A lysine on an exposed loop gives this site its character. Two histidines sit close enough that a single acidic side chain can reach all three, and arginines and a second lysine spread positive charge around them. Beside this basic patch lies an apolar one, built around two phenylalanines. A good partner has to satisfy both.

The target is an EndoU domain-containing protein from Bacillota, and the binder is a minibinder of 63 residues folded into four helices.

Target sequence: MLEQLEHTESFRENTVKHIFEGEVRRRQAKGYHYVNIEGTAGEAIPDTRVDLGNGVYEVDVKVNGVIKHAKSTIFPDTMSPQEVVDVINEAYNNREYIEGTRNTYSGTAKNGIKIDMFLDKNGKIISAFPSQNQ

Starting binder sequence: DLLRLHEEAKAFAFEQARRRGASARAFKRIRQYLNMLHDDDDEPFIEIAGDRDFIVRLVKAFQ

Backbone model:
């Protein structure tokens, strides 16, 4: 399923896993921004959801049983994983630098979802997720 | 630990914003951005906790 995703040439090698499954590094949970895949290491914690608009919500999550310190913003459950990749690419193509940050950019997909992203020095997407301000 | 360093960096950022008379919107932007950094790898976290000049510049930019 995730290995069949197309249009990931602007993503770093681990970015798909980071977004769709989450990671644990130094005992801290990272990522996990799409919940509508069964059997991932990531899980949303019930009853912590807050809707943000445009079908986007934020929720407490855990990855392999490790609770993430900050809520994750979540792409709408009505979108497929490939649609999530496609809207990230749309936002990437119209991204603007957020002044005062090291490497943070924001863009807007055609469906109106605002997406924040971290880029590496080569311009590859380290992570991308819905903005808290929809 | 990394969580303690993150909380200390947020506390410093909020004190800097308060001294500068930041609006409620500016405080919200600063909090949201610092929380968002949990999504990146550990390097930005460690750099932010150890770089108070960066935090001041961030606070000024987010005013």

The lysine is target Lys68, and the histidines are His18 and His33. In the starting design, binder Asp39, at the end of helix 2, forms a salt bridge with Lys68 and hydrogen-bonds to His33. Binder Met36 and Leu37, one turn back, cover target Phe118, and Met36 also reaches Phe129. Binder Asp42 pairs with target Arg26 and Lys30, while binder Phe54 and Phe62 on helix 4 lie against the loop around target Thr101.

Every structure and every outcome below is computed, and no experiment has checked any of them. Each candidate is compared with the reference, the best design so far, which at first is the starting design.

### Candidate 1: p.Phe45Arg

Phe45 sits on helix 3 of the binder and has no steady contact with the target. The mutation swaps a large aromatic side chain for a long, positively charged one.

p.Phe45Arg within the binding region of the binder is predicted to disfavor binding to the target, by a plain margin, so the reference stays as it is. The model does not settle on a clear placement for Arg45. An extra positive charge facing a basic surface may be unwelcome here, but the contacts don't establish that.

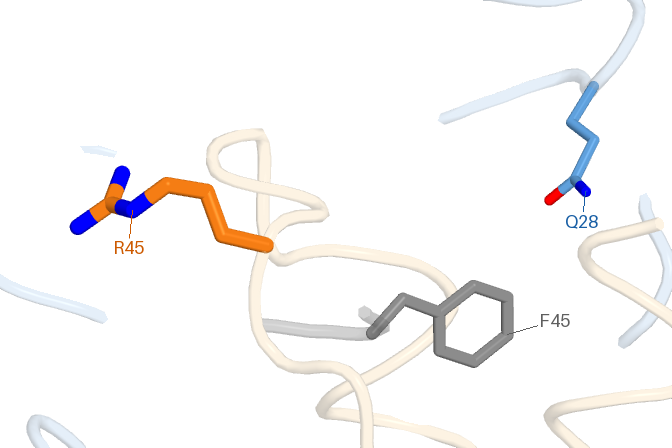
Close-up of p.Phe45Arg, the variant laid onto the earlier design's pose, with the old side chain in gray, the new one in orange and target Gln28 in blue. Only one of the repeated predictions is pictured each time, with dashes for its possible hydrogen bonds; the text follows the consensus of the predictions, so the two can differ.

### Candidate 2: p.Met36Trp/p.Ala61Asn

Met36, on helix 2, rests on target Phe118 and Phe129. Ala61, on helix 4, only grazes target Glu99 and Gly100. One mutation brings in a much bulkier aromatic, the other a small polar group.

With p.Met36Trp/p.Ala61Asn installed, the binder is expected to prove a far inferior binder, and the reference is kept. Neither new side chain is placed reliably. Tryptophan may be too large for the space methionine fills, but the two mutations arrive together and the blame can't be divided.

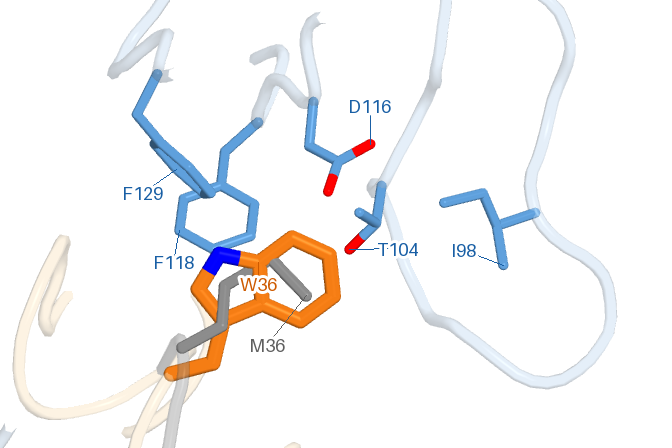
Close-up of p.Met36Trp, with target Ile98, Thr104, Asp116, Phe118 and Phe129 drawn.

### Candidate 3: p.Glu47Asn

Glu47, on helix 3, forms a salt bridge with target Arg102. Asparagine is similar in shape but carries no charge.

Seemingly, the p.Glu47Asn variant's predicted affinity for the target, compared with that of the reference, is about the same, and the reference stands. Asn47 has no steady partner. Elsewhere, binder Asp40 takes over the salt bridge with target Lys68 and the hydrogen bond to His33, both of which Asp39 gives up. The charge pair at Arg102 is probably not essential by itself.

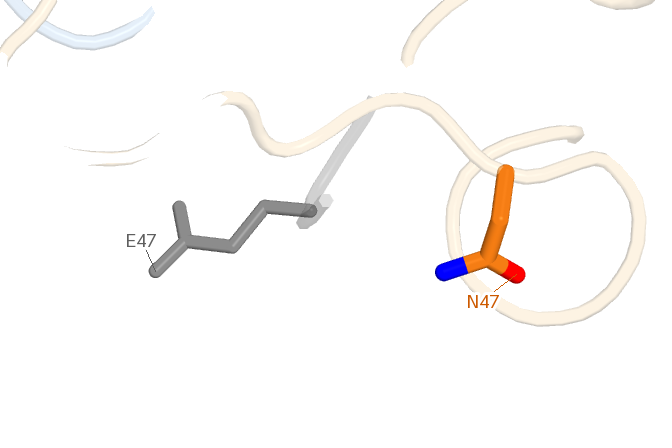
Close-up of p.Glu47Asn, the old binder laid onto the new pose, with no target residue near enough to be drawn.

### Candidate 4: p.Asp40Leu/p.Gly50Arg

Asp40, in the loop after helix 2, lies against target Phe118, an odd neighbor for a charged side chain. Gly50, at the far end of helix 3, has no steady contact.

Relative to the reference, p.Asp40Leu/p.Gly50Arg is predicted to make the binder a better binder of the target, by a plain margin, and both mutations are carried forward. Leu40 stays on Phe118, and its backbone now hydrogen-bonds to target Lys30. Arg50 still finds no steady partner. An apolar side chain probably suits Phe118 better than an acid does, though the pair was only tried together.

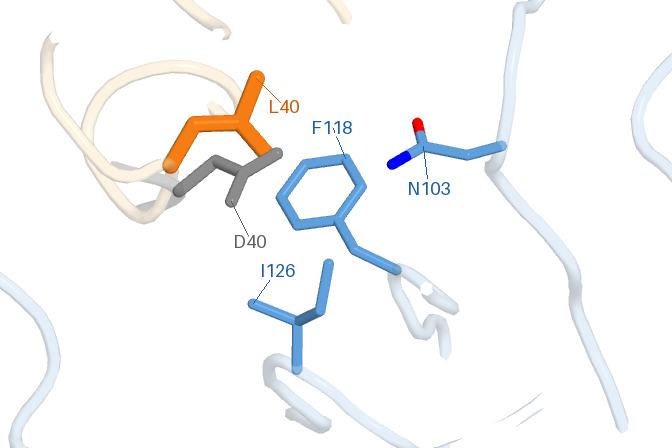
Close-up of p.Asp40Leu, with target Asn103, Phe118 and Ile126 drawn.

### Candidate 5: p.Glu43Trp

Glu43, on helix 3, makes no steady contact with the target. Tryptophan replaces its charge with a broad aromatic surface.

Carrying p.Glu43Trp, the binder is predicted to form an interaction with the target that roughly matches that of the reference, which is retained. Trp43 finds no steady contact either. Binder Asp39 gains contact with target Phe129, while binder Asp41 comes near the like charge of target Glu23. A side chain without a partner on either side of the swap plausibly changes little.

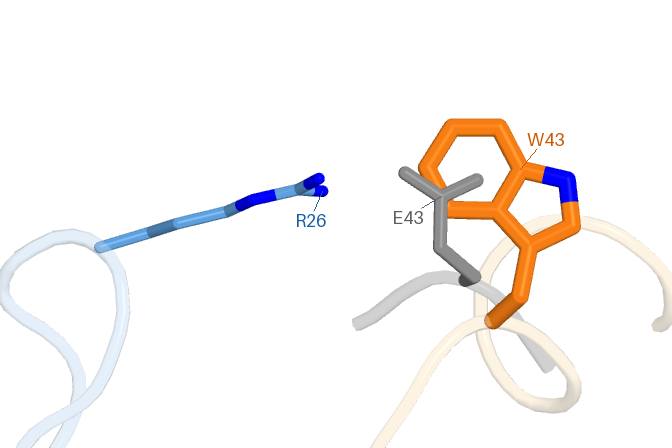
Close-up of p.Glu43Trp, with target Arg26 drawn.

### Candidate 6: p.Leu3Phe

Leu3, near the start of helix 1, rests on target His69. Phenylalanine is larger and aromatic, but still apolar.

After p.Leu3Phe, the binder likely binds about as before, according to the model, and the reference does not change. Phe3 keeps the contact with His69, and binder Asp39 again picks up Phe129. One apolar side chain has probably just stood in for another.

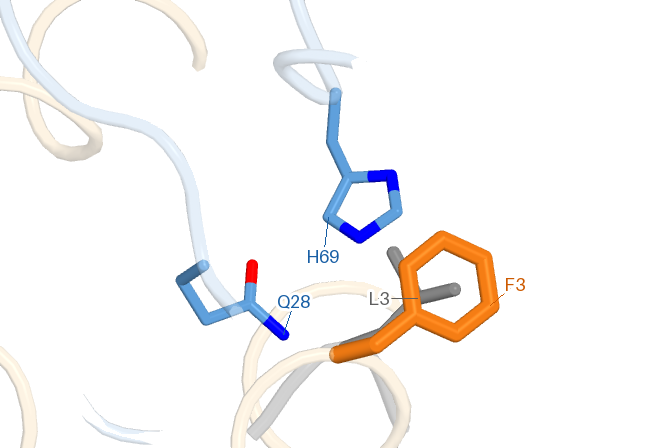
Close-up of p.Leu3Phe, with target Gln28 and His69 drawn.

### Candidate 7: p.Asp51Tyr

Asp51, in the loop between helices 3 and 4, forms a salt bridge with target Arg102 in the current reference. Tyrosine is bulkier and uncharged.

p.Asp51Tyr within the binding region of the binder is predicted to disfavor binding to the target, plainly so, and it is not kept. Tyr51 has no steady contact. Binder Ile48 also leaves Arg102, His38 leaves target Ala70, and Asp39 leaves His18. Losing the acid that faced Arg102 is a likely part of the cost.

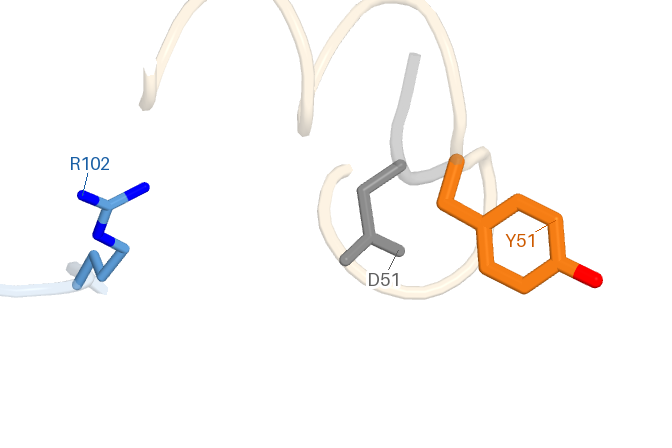
Close-up of p.Asp51Tyr, with target Arg102 drawn.

### Candidate 8: p.Asp39Gln

Asp39 has the busiest side chain in the interface. In the reference it bridges to target Lys68, hydrogen-bonds to His33 and to the backbone of Gly31, and touches His18 and Phe118. Glutamine is longer and neutral.

With p.Asp39Gln installed, the binder is expected to prove a far inferior binder, and the reference holds. The model finds no dependable position for Gln39. A neutral side chain can't form the salt bridge with Lys68, which probably accounts for some of the loss.

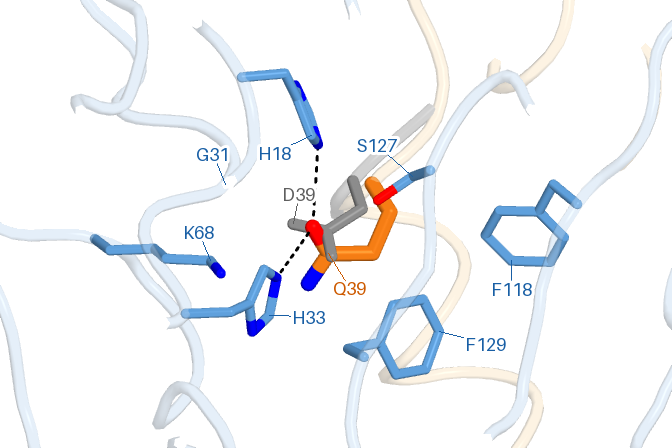
Close-up of p.Asp39Gln, with target His18, Gly31, His33, Lys68, Phe118, Ser127 and Phe129 drawn.

### Candidate 9: p.Asp39Asn

The same aspartate, with the same contacts, is now replaced by asparagine, which nearly keeps its size and shape but drops the charge.

Seemingly, the p.Asp39Asn variant's predicted affinity for the target, compared with that of the reference, is lower, by a plain margin, and the aspartate remains. Asn39 still hydrogen-bonds to His33 and Lys68, its backbone bonds to His18, and it touches Phe118 and Phe129. With so much preserved, the missing negative charge is the likeliest reason for the loss.

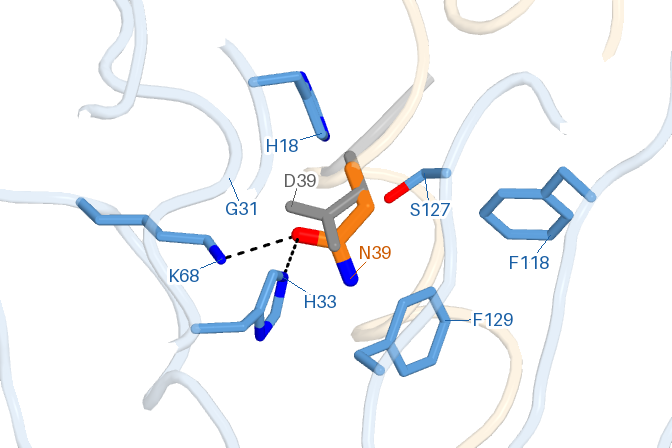
Close-up of p.Asp39Asn, with target His18, Gly31, His33, Lys68, Phe118, Ser127 and Phe129 drawn.

### Candidate 10: p.Ala61Asp

Ala61, near the end of helix 4, only skims target Glu99 and Gly100. Aspartate adds a short acidic side chain.

Relative to the reference, p.Ala61Asp is predicted to make the binder a better binder of the target, plainly, and it joins the reference. Asp61 itself does little more than graze Gly100. Binder Tyr33 trades target Thr104 for the backbone of Thr101, Asp41 gains Ile126, Met36 loses Phe118, and Arg57 comes near the like charge of Arg102. This mixed set of changes doesn't explain the gain.

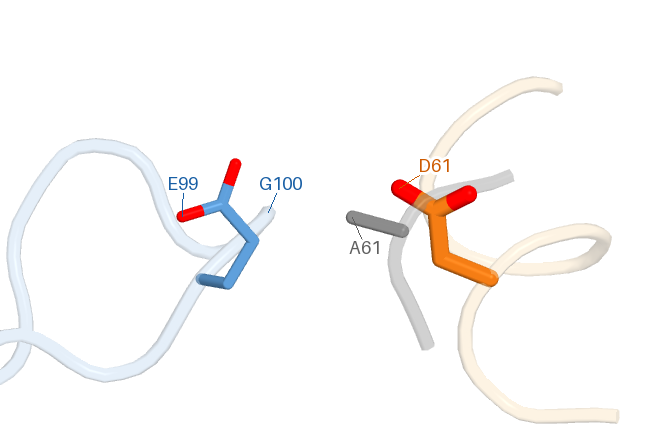
Close-up of p.Ala61Asp, with target Glu99 and Gly100 drawn.

### Candidate 11: p.Ala49Asp

Ala49, on helix 3, has no steady contact with the target. Aspartate puts a charge in place of a small apolar side chain.

Carrying p.Ala49Asp, the binder is predicted to form an interaction with the target that is much weaker than that of the reference, which stays. Asp49 has no well-defined placement. The charge may disturb the binder's own packing, but the interface contacts can't show this.

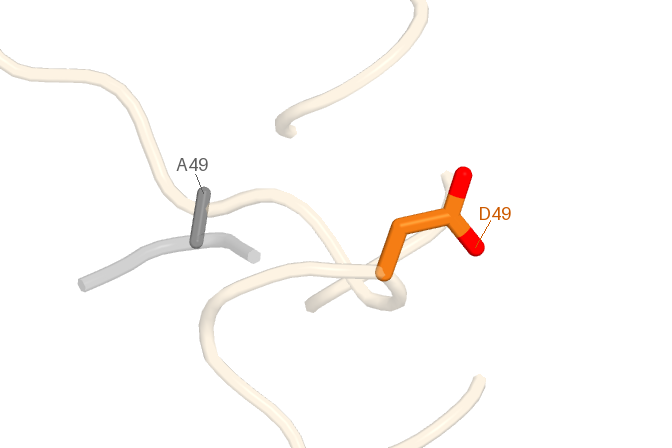
Close-up of p.Ala49Asp, the variant laid onto the earlier design's pose, with no target residue near enough to be drawn.

### Candidate 12: p.Ile46Phe

Ile46, on helix 3, just brushes target Arg26. Phenylalanine offers a larger apolar surface.

After p.Ile46Phe, the binder likely binds far more loosely, by the model's estimate, and isoleucine is retained. Yet Phe46 makes fuller contact with Arg26, and binder Tyr33 recovers Thr104, while Asp41 loses Ile126. These contacts don't account for so large a drop. Here, more contact at the mutated position does not mean a better design.

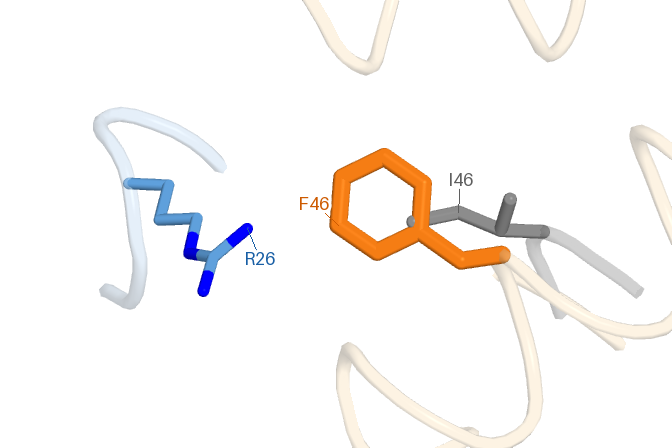
Close-up of p.Ile46Phe, with target Arg26 drawn.

### Candidate 13: p.Leu2Tyr

Leu2, at the start of helix 1, rests on target Arg26. Tyrosine is larger and adds a polar hydroxyl group.

p.Leu2Tyr within the binding region of the binder is predicted to disfavor binding to the target strongly, and leucine stays. Tyr2 shifts from Arg26 to Gln28. Binder Met36 regains Phe118 and Asp61 touches Gly100 more firmly, but Tyr33 loses the backbone of Thr101 and Asp41 loses Ile126. The size of the loss goes unexplained by these exchanges.

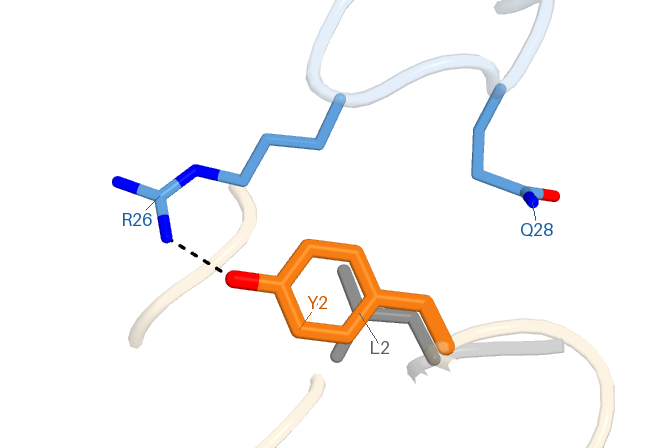
Close-up of p.Leu2Tyr, with target Arg26 and Gln28 drawn.

### Candidate 14: p.Phe45Arg, in the current reference

This mutation was tried on the starting design. The reference now also carries Leu40, Arg50 and Asp61. Phe45 still has no steady contact with the target.

With p.Phe45Arg installed, the binder is expected to prove a superior binder, by a plain margin, and Arg45 is carried forward. It hydrogen-bonds to target Gln28, despite lying near the like charge of Lys30. Binder Met36 and Leu37 regain Phe118, while the backbone of His38 loses Lys30. A polar partner for Gln28 probably helps. Which earlier mutation changed the verdict on Arg45, if any one did, is unknown.

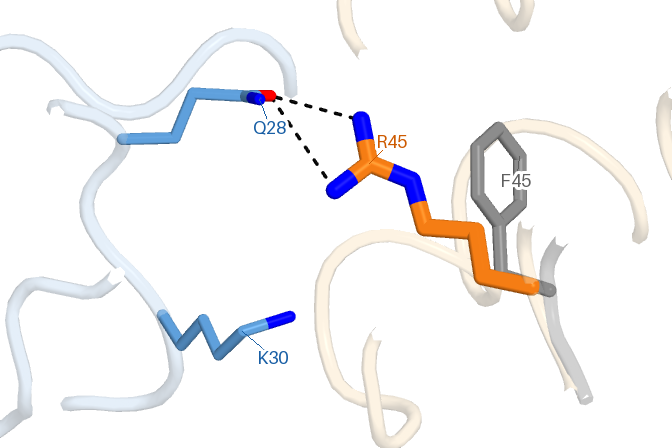
Close-up of p.Phe45Arg in the later reference, with target Gln28 and Lys30 drawn.

### Candidate 15: p.Asp41Glu/p.Leu58Glu

Asp41, in the loop after helix 2, forms a salt bridge with target Arg12. Leu58, on helix 4, scarcely meets Gly100. Both become glutamate, so position 41 keeps its charge while position 58 gains one.

Seemingly, the p.Asp41Glu/p.Leu58Glu variant's predicted affinity for the target, compared with that of the reference, is far lower, and neither mutation is kept. Neither glutamate is placed with any certainty. A charge replacing apolar Leu58 may be the greater problem, but the pair can't be separated.

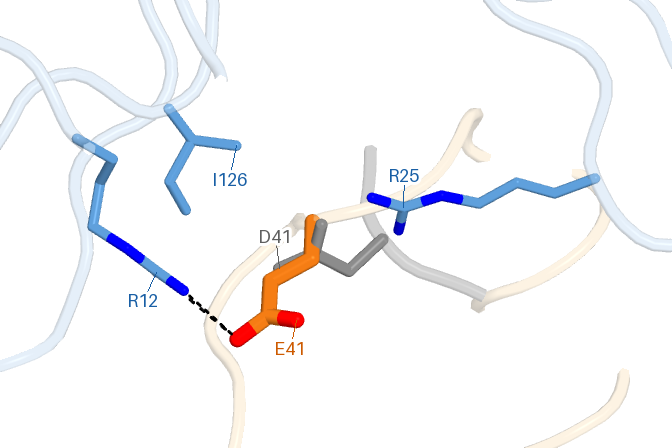
Close-up of p.Asp41Glu, with target Arg12, Arg25 and Ile126 drawn.

### Candidate 16: p.Asp39Thr

Asp39 still bridges to Lys68 and hydrogen-bonds to His33 and the backbone of Gly31, and it touches His18 and Phe129. Threonine is compact and polar, but neutral.

Relative to the reference, p.Asp39Thr is predicted to make the binder a much poorer binder of the target, and aspartate remains. Thr39 has no settled position. As with glutamine and asparagine, the negative charge facing Lys68 is gone, a likely shared cause.

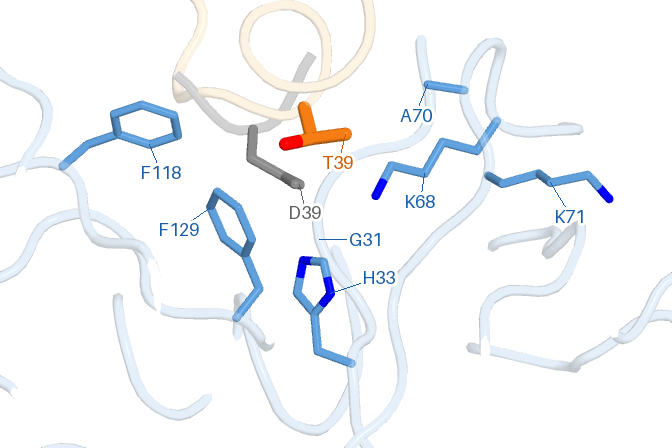
Close-up of p.Asp39Thr, with target Gly31, His33, Lys68, Ala70, Lys71, Phe118 and Phe129 drawn.

### Candidate 17: p.Ile30Val

Ile30, on helix 2, has no steady contact with the target. Valine is slightly smaller and equally apolar.

Carrying p.Ile30Val, the binder is predicted to form an interaction with the target that about matches that of the reference, which is unchanged. Val30 also stays clear of the target. Binder Tyr33 gains hydrogen bonds to Asn103 and the backbone of Thr101, and Asp61 loses Gly100. So mild a swap would be expected to matter little.

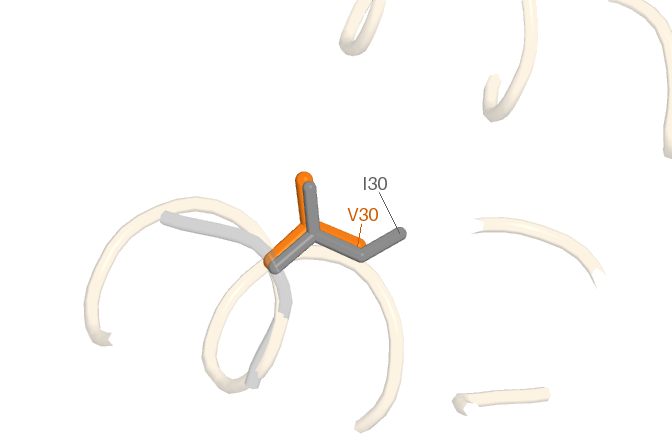
Close-up of p.Ile30Val, with no target residue near enough to be drawn.

### Candidate 18: p.Pro44Ser

Pro44, early in helix 3, touched target Arg102 in the starting design but has no steady contact in the current reference. Serine is small and polar.

After p.Pro44Ser, the binder likely binds about as before, the model suggests, and proline stays. Ser44 has no steady contact either. Binder Glu47 regains its salt bridge with Arg102 while Asp41 loses the one with Arg12, an exchange that may roughly balance.

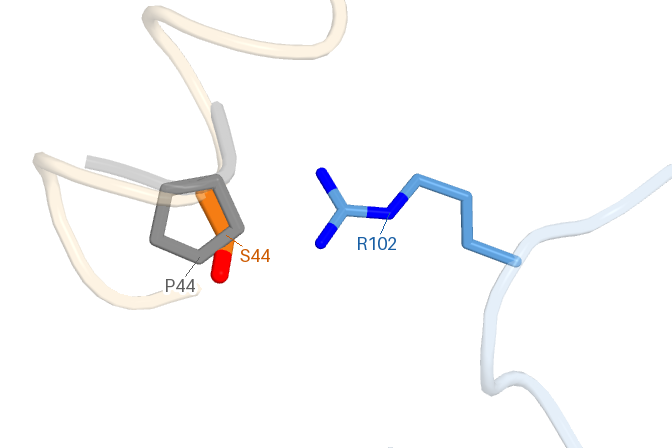
Close-up of p.Pro44Ser, with target Arg102 drawn.

### Candidate 19: p.Asp61Glu

Asp61, an earlier addition on helix 4, rests on target Gly100. Glutamate keeps the charge on a longer side chain.

p.Asp61Glu within the binding region of the binder is predicted to favor binding to the target, by a plain margin, and it enters the reference. Glu61 touches both Glu99 and Gly100. The extra length probably provides the added contact. Charge attraction can't explain it, since Glu99 is acidic too.

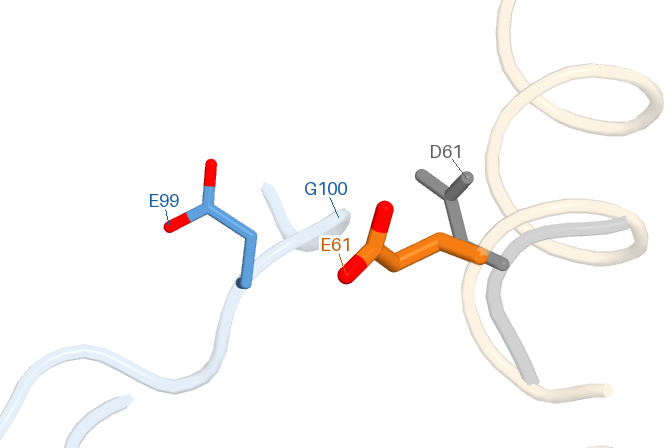
Close-up of p.Asp61Glu, with target Glu99 and Gly100 drawn.

### The final design

The last reference is the best design overall, and it is predicted to be far better than the start. It carries p.Asp40Leu, p.Phe45Arg, p.Gly50Arg and p.Ala61Glu, the last reached by way of aspartate.

Final binder sequence: DLLRLHEEAKAFAFEQARRRGASARAFKRIRQYLNMLHDLDDEPRIEIARDRDFIVRLVKEFQ

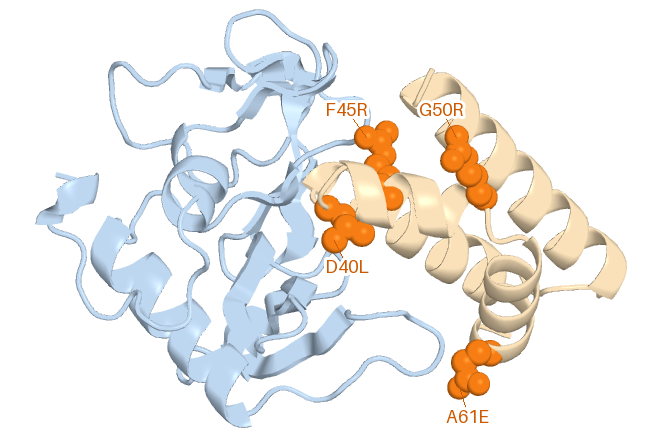
The whole final complex, with the target in pale blue, the binder in pale orange, and the side chains that differ from the start shown as orange spheres.

### What this target wants from a binder

The predictions favor an acid at the heart of the interface. Binder Asp39 faces target Lys68, His33 and His18, and all three neutral replacements are predicted to be worse. Asparagine, the closest in shape, loses less than glutamine or threonine, so both charge and fit appear to matter.

Around that center, acids suit the arginines and lysines. Binder Asp42 pairs with Arg26 and Lys30, Asp41 with Arg12, and Asp51 with Arg102. Only Asp51 was tested alone, and its loss is predicted to hurt. Glu47 appears replaceable.

The patch at target Phe118 and Phe129 calls for apolar side chains of moderate size: Met36, Leu37 and probably Leu40. Tryptophan at 36 looks risky, though it was tried only alongside another mutation. On helix 4, Phe54 and Phe62 cover the loop near Thr101, and an acid at 61 is favored, with glutamate ahead of aspartate. Arginine at 45 can serve Gln28, but its predicted value depends on the rest of the design.

The predictions advise against a charge at position 49 and against larger aromatics at positions 2 and 46, even where they touch the target. Position 3 tolerates either leucine or phenylalanine. Positions 30, 43 and 44 seem to matter little for the swaps tried. Above all, a mutation is best judged in the design that will carry it, because the same change can be predicted to hurt in one background and help in another.